Biochemist: What is the target, and what are we starting from? I have an acyl carrier protein from Kitasatospora, possibly one domain of a longer chain, and an antibody Fv.
Target: MSDRTAVATAPQTTEQIRGWLLDRVAHYLGRPSADLAGHLPLSGYGRESVYTFALCADIERVLRVPVHPTVIWNIDTVDGLAAYLGFRSARR
Starting Fv, heavy then light chain: VH: EVKLQQSGAELARPGTSVKLSCKASGYDFLEHSIQWIKQRPGQGLEWIGAVQPLVQTPRFSQKFKGKATLTADKSSSTAYMQLSSLSSEDSAVYFCARDSDDPFARKSVKFDYWGQGTSVTVSA VL: DIVMTQSQKFMSTSIGDRVSITCKASQNILSFLAWYQQKPGQSPKLLIYSASTRNTGVPDRFIGSESGTDFTLTISNMQSEDLADYFCQQLYGSHRAFGAGTKLELK

In silico complex, binder last:
């Protein structure tokens, strides 16, 4: 209970980042979040050119982590990207 | 300076496995993916796959799913590729390479540093 | 998957010539293209990234250009040390496809 006063305007934990990423990708694809699975390749949903650059911009704006699109393409899952961004955010 | 040091040549029998290593130095191993590339004698370059050392989940080209296993050891800054069920088609030089980018220059992605290559010979 | 086509497997050239090596992508790759030089017994060496940006230490005679899905590596004033294999690579998306390569030879 001692840390319930922490400001949570942005996702901070890996699990919060994961949920946020799923919602962002669902938004860009125009699909319900239920159609996505965090362990499946993002490249399998198609339309990478439509959302990857916008997702990088959202990550930088919300998580304060500059990210190149190739990071998303190399990792290619929401679960992996959440772990990577959790690591990057913690080092700040 | 950035350096990728690959393990020595391998001579293997058909049906066996081999594990190749790629030791990275001169940069933060966790910040860059390691890419693996095959080149048969007198042939072009084939991308095998990649591993991001922090995430550990590899990516493969479709051709190499089930043939190659990619791992990374954070503590030793070393990436590994295991090739299974070896045949003469697997005789090649195998390179590791680091990919690199600049978050502020969106088209900047490249394989900027390459290992010296590891020769694998599968004897009939 | 994106396919990279280098239609010329071999090109004959002479010292001092201007030579152009082409590479075609099967779809738009938004300038996410690199060129590599490989000499016998060596690992590939990065020449060009972002379709037209020379890597550090690459001589000015190496010029990368693009038009749509067509990519060109031009070597002005060809030198003997430029005799090598040249590969294009697309880096757009999760797959990293190489062209089949073009070998420069003396006439």
């Amino acid at each position: 209970m001692s840390d319930r006063t922490a400001v949570a305007t942005a996702p901070q934990t890996t699990e919060q980042i994961r949920g946020w990423l799923l919602d962002r990708v669902a938004h860009y694809l125009g699909r319900p979040s239920a159609d996505l699975a965090g362990h499946l390749p993002l490249s399998g949903y198609g339309r990478e050119s439509v959302y990857t650059f916008a997702l990088c911009a959202d990550i930088e704006r919300v998580l304060r982590v500059p990210v190149h699109p190739t990071v998303i393409w190399n990792i290619d899952t929401v679960d992996g990207l959440a772990a990577y961004l959790g690591f990057r955010s913690a080092r700040r | 300076e950035v350096k990728l040091q690959q393990s020595g040549a391998e001579l293997a029998r058909p049906g066996t496995s081999v594990k190749l290593s790629c030791k990275a130095s001169g940069y933060d191993f966790l910040e860059h993916s390691i890419q693996w590339i095959k080149q048969r004698p007198g042939q072009g370059l084939e991308w095998i796959g990649a591993v991001q050392p922090l995430v550990q989940t590899p990516r493969f080209s479709q051709k190499f799913k089930g043939k190659a296993t990619l791992t990374a050891d954070k503590s030793s800054s070393t990436a590994y590729m295991q090739l299974s069920s070896l045949s003469s088609e697997d005789s090649a030089v195998y390179f590791c390479a680091r990919d690199s980018d600049d978050p502020f220059a969106r088209k900047s992605v490249k394989f900027d540093y390459w290992g010296q290559g590891t020769s694998v010979t599968v004897s009939a | 998957d994106i396919v990279m086509t280098q239609s010329q497997k071999f090109m004959s050239t002479s010292i001092g010539d201007r030579v152009s090596i082409t590479c075609k992508a099967s779809q738009n790759i938004l300038s996410f293209l690199a060129w590599y030089q490989q000499k016998p017994g060596q690992s590939p060496k990065l020449l060009i990234y972002s379709a037209s940006t020379r890597n550090t230490g690459v001589p000015d005679r190496f010029i990368g250009s693009e038009s749509g899905t067509d990519f060109t590596l031009t070597i002005s004033n060809m030198q003997s040390e430029d005799l090598a294999d040249y590969f294009c690579q697309q880096l757009y998306g999760s797959h990293r496809a190489f062209g089949a390569g073009t070998k420069l030879e003396l006439k």

Structural biologist: Acyl carrier proteins ferry growing acyl chains between enzymes. Nothing here has been to the bench: the structures and the effects on binding are all model output. I'll mark antibody residues H: or L:, numbered straight along each chain; residues without a prefix are the target's.

Biochemist: Where does the antibody sit?

Structural biologist: Mostly on helices. W73 and N74 are central, with F53 and E48 on one side, Y84, F87 and R91 on another, and H68 in a loop nearby. In the starting model, H:D28 and H:E31 form salt bridges with R91, H:L30 and H:L54 cover F87, and L:F32 and L:Y92 rest on F53 and W73.

Biochemist: Round one makes three swaps: H:D99->Y, H:R106->K and L:Y92->L. Do they help or hurt?

Structural biologist: They hurt, with a large predicted loss, so the start remains the running best. H:D99 hydrogen-bonds to N74; tyrosine there packs on T70 and N74 instead. H:K106 keeps the backbone hydrogen bond to H68. L:L92 holds W73 but drops S49 and F53, perhaps because it has no aromatic ring. The three can't be separated.

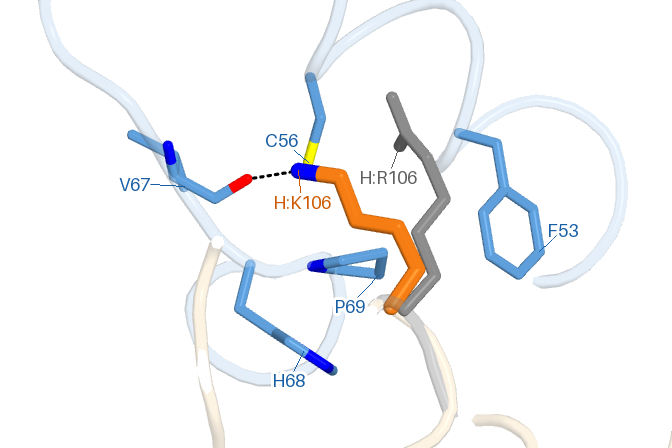
Close-up of H:R106->K, with the old side chain gray, the new one orange and target residues including F53, H68 and P69 blue. Each close-up shows one of several predicted models, with close polar atoms joined by dashes; only those that persist from model to model count as bonds in the text.

Biochemist: Round two: H:D99->T, H:P103->E and H:R106->M. Is this a gain-of-affinity set?

Structural biologist: No, predicted affinity falls a long way, and the start stands. H:T99 loses the hydrogen bond to N74. H:P103 packs on P66 and V67, and glutamate hardly reaches them, plausibly because a charge suits that nonpolar patch poorly. H:M106 swaps the H68 bond for contact with F53 and P69. Blame stays shared.

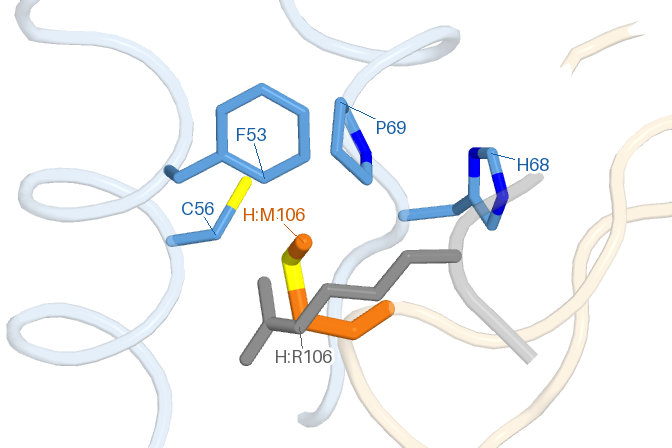
Close-up of H:R106->M, with the target's F53, C56, H68 and P69 drawn.

Biochemist: Round three is a single swap, L:G93->L. Does it make the association less stable?

Structural biologist: No, the complex is predicted to be more stable, a plain gain, and L:L93 joins the running best. Glycine has no side chain and only grazes E48 and W73. Leucine packs on E48, S49 and W73, so the likely benefit is added nonpolar surface against the tryptophan.

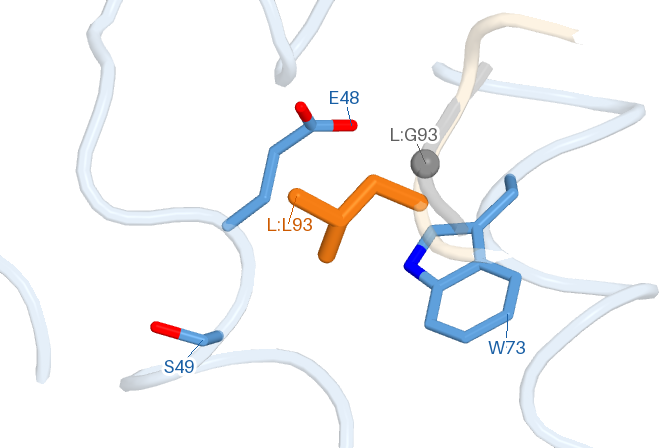
Close-up of L:G93->L, with the target's E48, S49 and W73 drawn.

Biochemist: Round four stays there: L:L93->I. I only have budget for variants that improve binding. Does it qualify?

Structural biologist: It doesn't; predicted binding drops sharply, and leucine stays. Isoleucine is just as greasy and the same size, but it keeps only a faint touch on E48. L:F32 and L:Y92 also lose W73. As the only swap, it carries the loss, and the likely reason is side-chain shape.

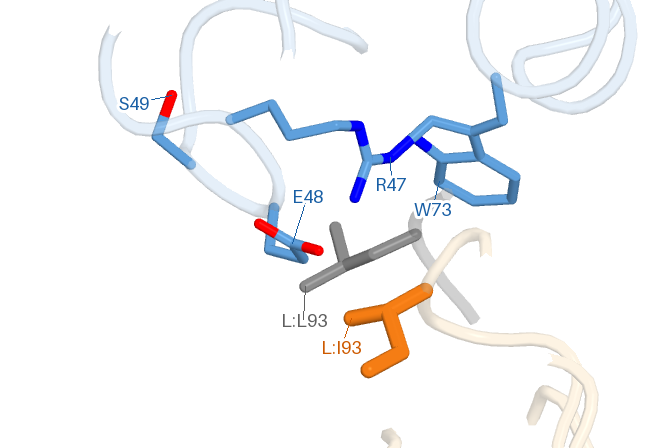
Close-up of L:L93->I, with the target's R47, E48, S49 and W73 drawn.

Biochemist: Round five: H:D101->F with L:L93->F. Could the pair weaken the interaction?

Structural biologist: Yes, it likely weakens it, by a large predicted margin, and neither swap is kept. H:D101 sits on H68 and T70; phenylalanine spreads over P66, V67, H68 and V71 but leaves T70. L:F93 keeps S49 and W73 and loses E48. More greasy contact at one position doesn't rescue the pair, and the contacts don't say which swap costs more.

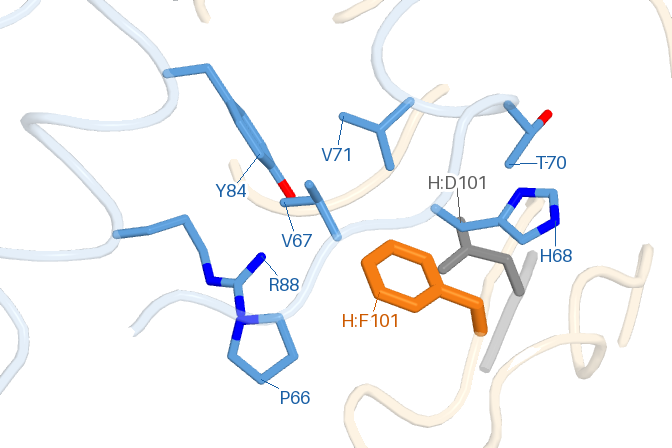
Close-up of H:D101->F, with target residues including V67, H68, T70 and V71 drawn.

Biochemist: Round six: imagine a version differing from the running best only by H:L30->G, H:P103->G and L:R96->N. How does its affinity compare?

Structural biologist: Much lower than the reference, by prediction, so the running best is unchanged. Each swap shortens a side chain. H:G30 gives up F87, H:G103 all but leaves P66 and V67, and L:N96 loses the hydrogen bonds L:R96 makes to T70 and N74. Lost reach is the probable cause, though not divisible among the three.

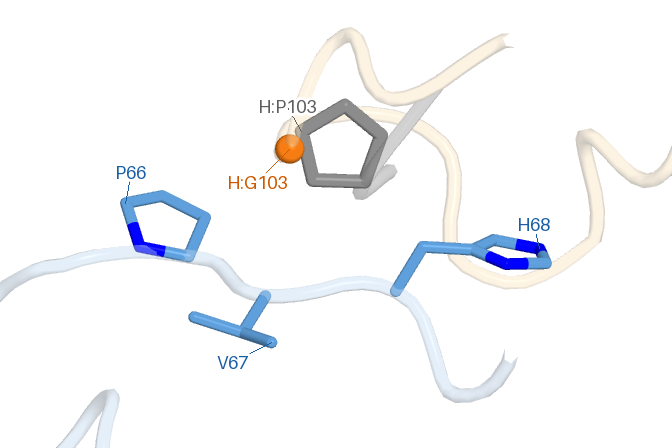
Close-up of H:P103->G, with the target's P66, V67 and H68 drawn.

Biochemist: Round seven: H:D28->N, H:R106->L and L:L93->K. Help or hurt?

Structural biologist: Hurt, badly, in the prediction; all three are dropped. The model finds no placement for this version that it trusts, so there are no new contacts to read. What's at stake is H:R106 against F53, P69 and H68, and L:L93 against E48, S49 and W73. H:D28 is only near F87 in this model.

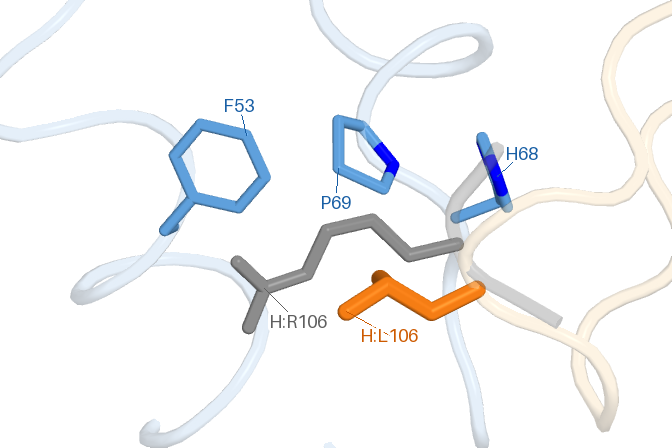
Close-up of H:R106->L, with the target's F53, H68 and P69 drawn.

Biochemist: Round eight isolates one of those, L:L93->K. Is it a gain-of-affinity substitution?

Structural biologist: No, it greatly reduces predicted affinity, and leucine stays again. Lysine is left with a light touch on W73, while L:Y92 picks up S49. E48 is acidic and close by, yet no salt bridge appears. A charged side chain probably can't replace leucine's nonpolar packing.

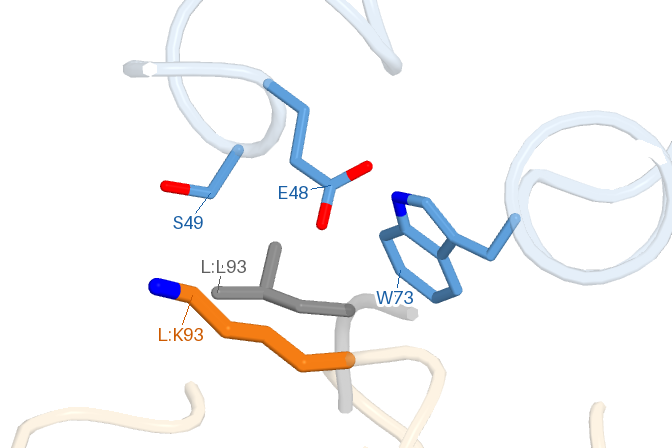
Close-up of L:L93->K, with the target's E48, S49 and W73 drawn.

Biochemist: Round nine: H:L54->I, H:P103->R and L:Y92->A. Do they make the association less stable?

Structural biologist: Yes, less stable by a plain predicted margin, and the running best holds. H:I54 still covers Y84 and F87. H:R103 leaves P66 and V67 for R88, a neighbor of like charge. L:A92 loses F53 and nearly all of W73, as expected of so small a side chain. The trio shares the result.

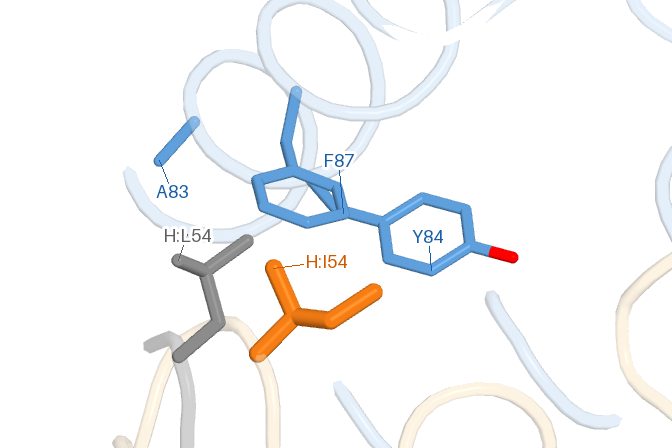
Close-up of H:L54->I, with the target's A83, Y84 and F87 drawn.

Biochemist: Round ten: H:D101->Y with L:L91->N. Does the pair qualify for my budget?

Structural biologist: It qualifies; predicted binding goes up plainly, and both swaps enter the running best. H:Y101 keeps H68 and T70 and adds V71, perhaps because its ring offers more surface than aspartate. L:N91, like leucine before it, only skims W73. The tyrosine looks the likelier contributor, but nothing separates the two.

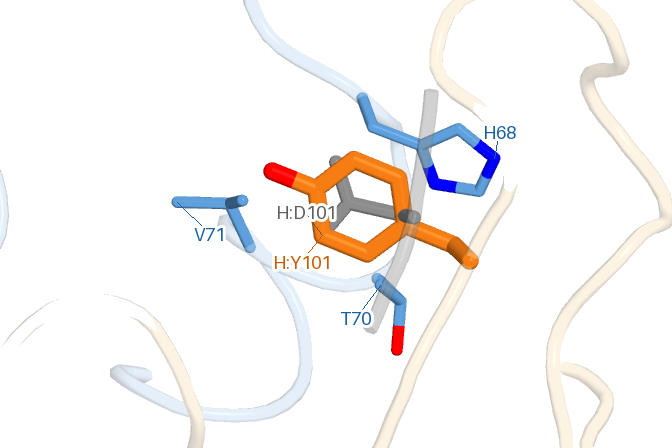
Close-up of H:D101->Y, with the target's H68, T70 and V71 drawn.

Biochemist: Round eleven: H:R59->L, H:S108->G and L:Y92->W. Could they weaken the interaction?

Structural biologist: Yes, they likely weaken it, a plain predicted loss, and none is kept. H:R59 hydrogen-bonds to N74 and to the backbone of W73 and N74, and lies against D76. Leucine can't make those bonds and keeps only N74. L:W92 actually gains S49, and H:G108 changes little. Losing the arginine is the readiest explanation, but not an isolated one.

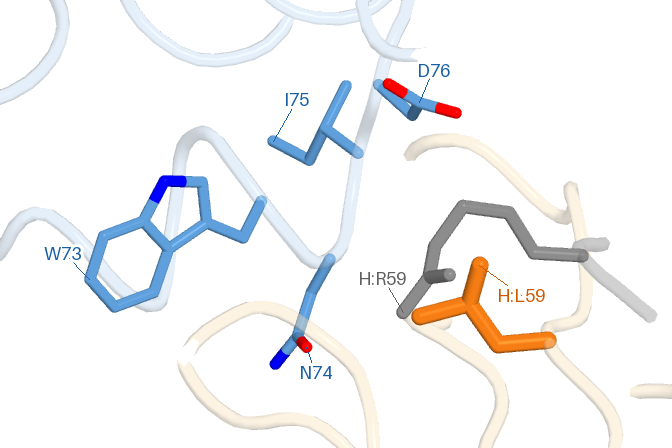
Close-up of H:R59->L, with the target's W73, N74, I75 and D76 drawn.

Biochemist: Round twelve: H:S33->R, H:Q35->R and L:N91->Q. How would that version's affinity compare with the running best?

Structural biologist: Far lower, by prediction, and the reference stays. Again the model offers no trustworthy placement. H:S33 packs on N74 and H:Q35 sits close to it, so two bulky, charged arginines may simply crowd the center of the site. L:Q91 can't be judged separately.

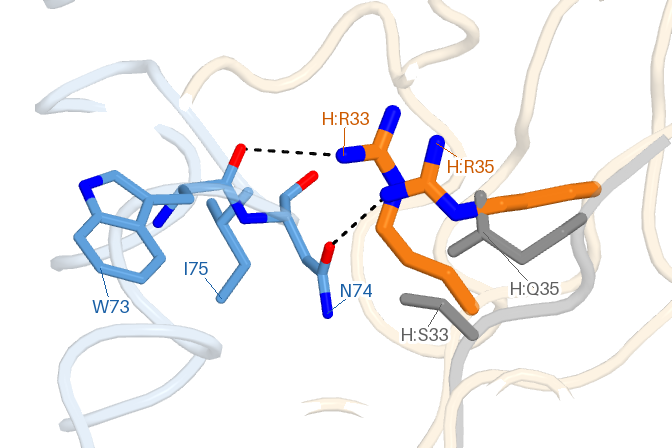
Close-up of H:S33->R and H:Q35->R, with the target's W73, N74 and I75 drawn.

Biochemist: Round thirteen: L:F32->Y, L:N91->G and L:S94->Y. Help or hurt?

Structural biologist: Hurt, a plain loss in the prediction, so all three are left out. L:Y32 holds W73 and adds T70. L:Y94 touches L42, S43, E48, W73 and D76 and bonds to Y51, but gives up the two hydrogen bonds L:S94 makes to E48. The contact list looks richer, so it doesn't really explain the drop.

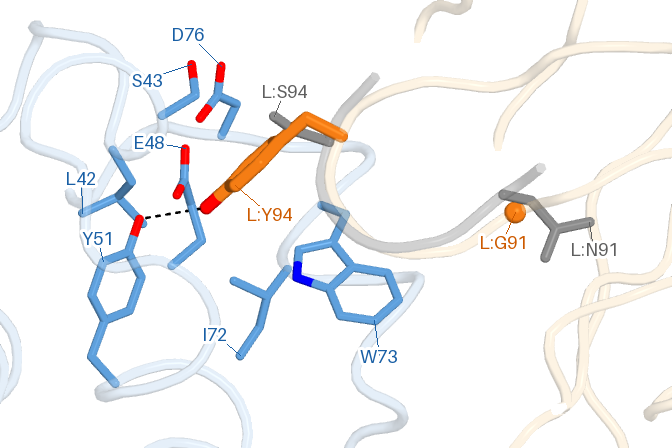
Close-up of L:S94->Y and L:N91->G, with target residues including S43, E48, Y51, W73 and D76 drawn.

Biochemist: Round fourteen brings L:F32->Y back, with H:D99->E and H:R106->P. Is this a gain-of-affinity set?

Structural biologist: Yes, predicted affinity improves plainly, and all three join the running best. H:E99 hydrogen-bonds to T70 as well as N74, perhaps because glutamate keeps the acid on a longer side chain. H:P106 retains the backbone bond to H68 and contact with P69, without F53. L:Y32 stays on W73. Credit belongs to the set.

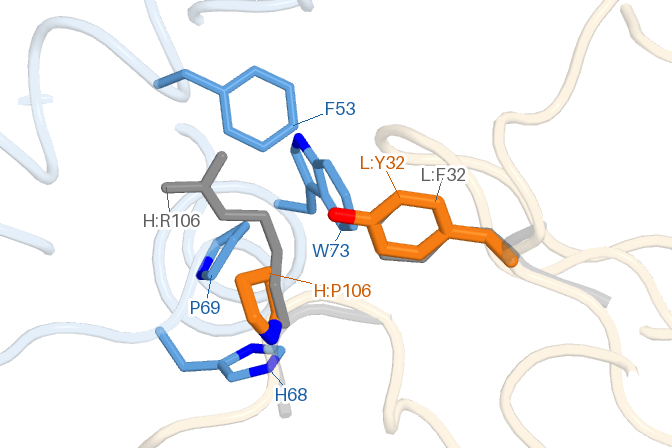
Close-up of H:R106->P and L:F32->Y, with the target's F53, H68, P69 and W73 drawn.

Biochemist: Round fifteen: H:L54->I, L:Y92->L and L:L93->M. Do they make the association less stable?

Structural biologist: Yes, much less stable, the model predicts, and the running best is untouched. No dependable placement comes out, so the contacts can't explain it. The swaps disturb H:L54 on Y84 and F87, L:Y92 on F53 and W73, and L:L93 on E48, S49 and W73.

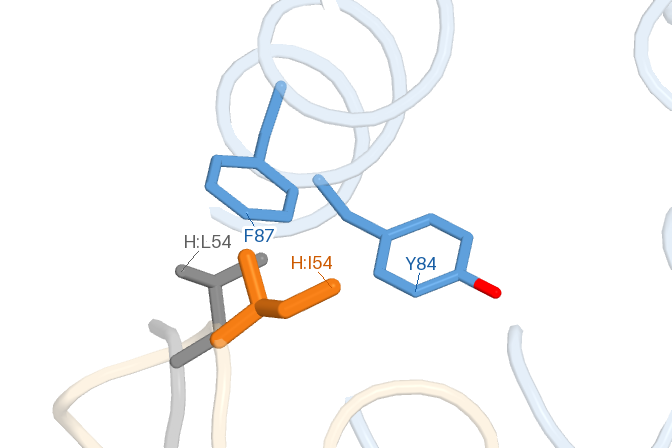
Close-up of H:L54->I, with the target's Y84 and F87 drawn.

Biochemist: Round sixteen: H:A105->R and L:Y92->F. Do they qualify?

Structural biologist: They don't; predicted binding is flat, so the running best stays as it is. L:F92 keeps F53 and W73, which suggests that the ring matters more there than tyrosine's hydroxyl. H:R105 keeps the backbone hydrogen bond to H68, which doesn't depend on the side chain.

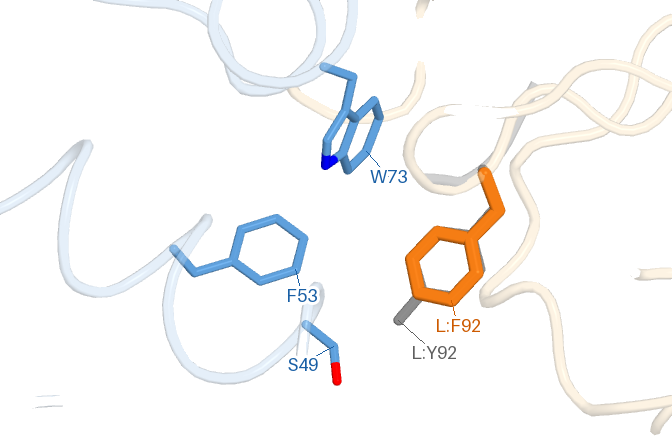
Close-up of L:Y92->F, with the target's S49, F53 and W73 drawn.

Biochemist: Round seventeen: H:D102->N alone. Could it weaken the interaction?

Structural biologist: Unlikely; it should stay similar, by prediction, and aspartate is retained. Either residue only brushes H68, so removing the charge probably has little to act on.

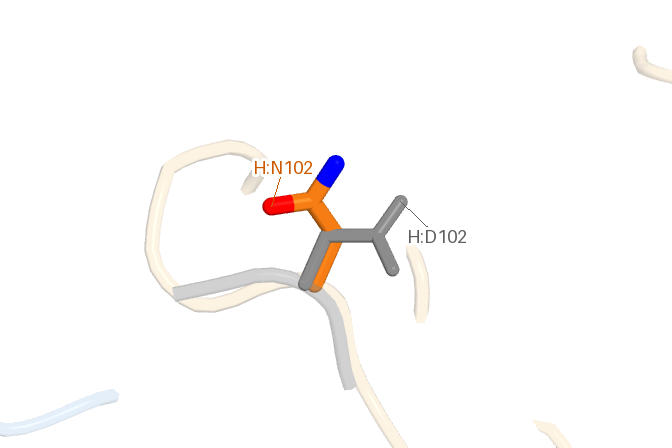
Close-up of H:D102->N, where no target residue is close enough to be drawn.

Biochemist: Round eighteen: H:V109->S alone. How does its affinity compare?

Structural biologist: Comparable, predicted to be roughly unchanged, so valine stays. Valine packs on T70; serine hydrogen-bonds to it. Meanwhile H:E99 and L:R96 lose their own bonds to T70, so the polar gain may be offset.

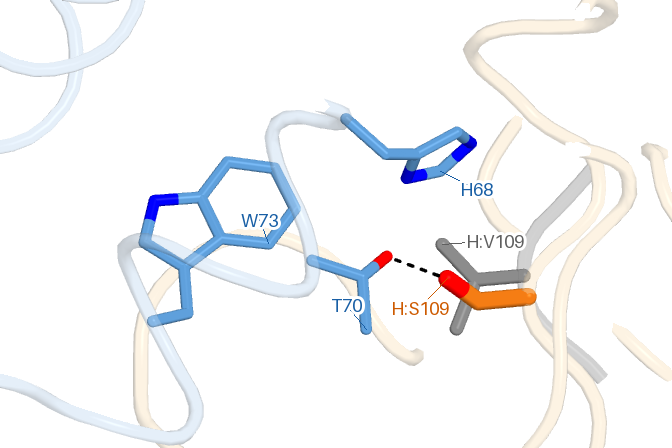
Close-up of H:V109->S, with the target's H68, T70 and W73 drawn.

Biochemist: Which design finishes best?

Structural biologist: The one from round fourteen, predicted to bind far better than the start. It carries H:D99->E, H:D101->Y, H:R106->P, L:F32->Y, L:L91->N and L:G93->L.
Final Fv, heavy then light chain: VH: EVKLQQSGAELARPGTSVKLSCKASGYDFLEHSIQWIKQRPGQGLEWIGAVQPLVQTPRFSQKFKGKATLTADKSSSTAYMQLSSLSSEDSAVYFCARESYDPFAPKSVKFDYWGQGTSVTVSA VL: DIVMTQSQKFMSTSIGDRVSITCKASQNILSYLAWYQQKPGQSPKLLIYSASTRNTGVPDRFIGSESGTDFTLTISNMQSEDLADYFCQQNYLSHRAFGAGTKLELK

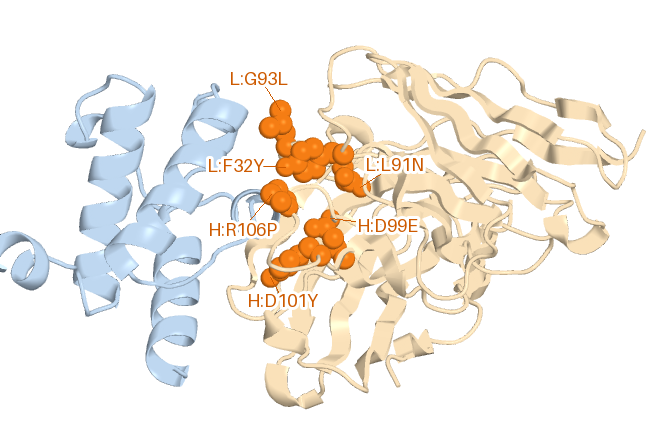
The whole final complex, with the target pale blue, the binder pale orange and the side chains that differ from the start shown as orange spheres.

Biochemist: So what does this target want from a binder?

Structural biologist: The predictions favor nonpolar and aromatic packing around W73, framed by well-placed polar groups. The clearest lesson is L:93: leucine beats glycine, isoleucine and lysine in single swaps, and phenylalanine and methionine appear only in losing sets. Keep an aromatic ring at L:92; leucine and alanine both sit in losing sets, and so does tryptophan, so a bigger ring isn't evidently better. L:Y32 appears in one losing set and one winning set, so it's acceptable rather than proven.

Biochemist: And the heavy chain?

Structural biologist: Favor an acid at H:99 for N74 and T70, tyrosine at H:101 over H68, T70 and V71, and arginine at H:59 for N74 and D76. Keep leucines at H:30 and H:54 for F87, and acids at H:28 and H:31 facing R91. Leave H:P103 alone, since its three replacements all sit in losing sets. At H:106, proline is the only replacement in a winning set. Avoid arginines at H:33 and H:35. Most of that rests on grouped swaps, so hold it loosely. H:102 and H:109 look tolerant, each from one single swap.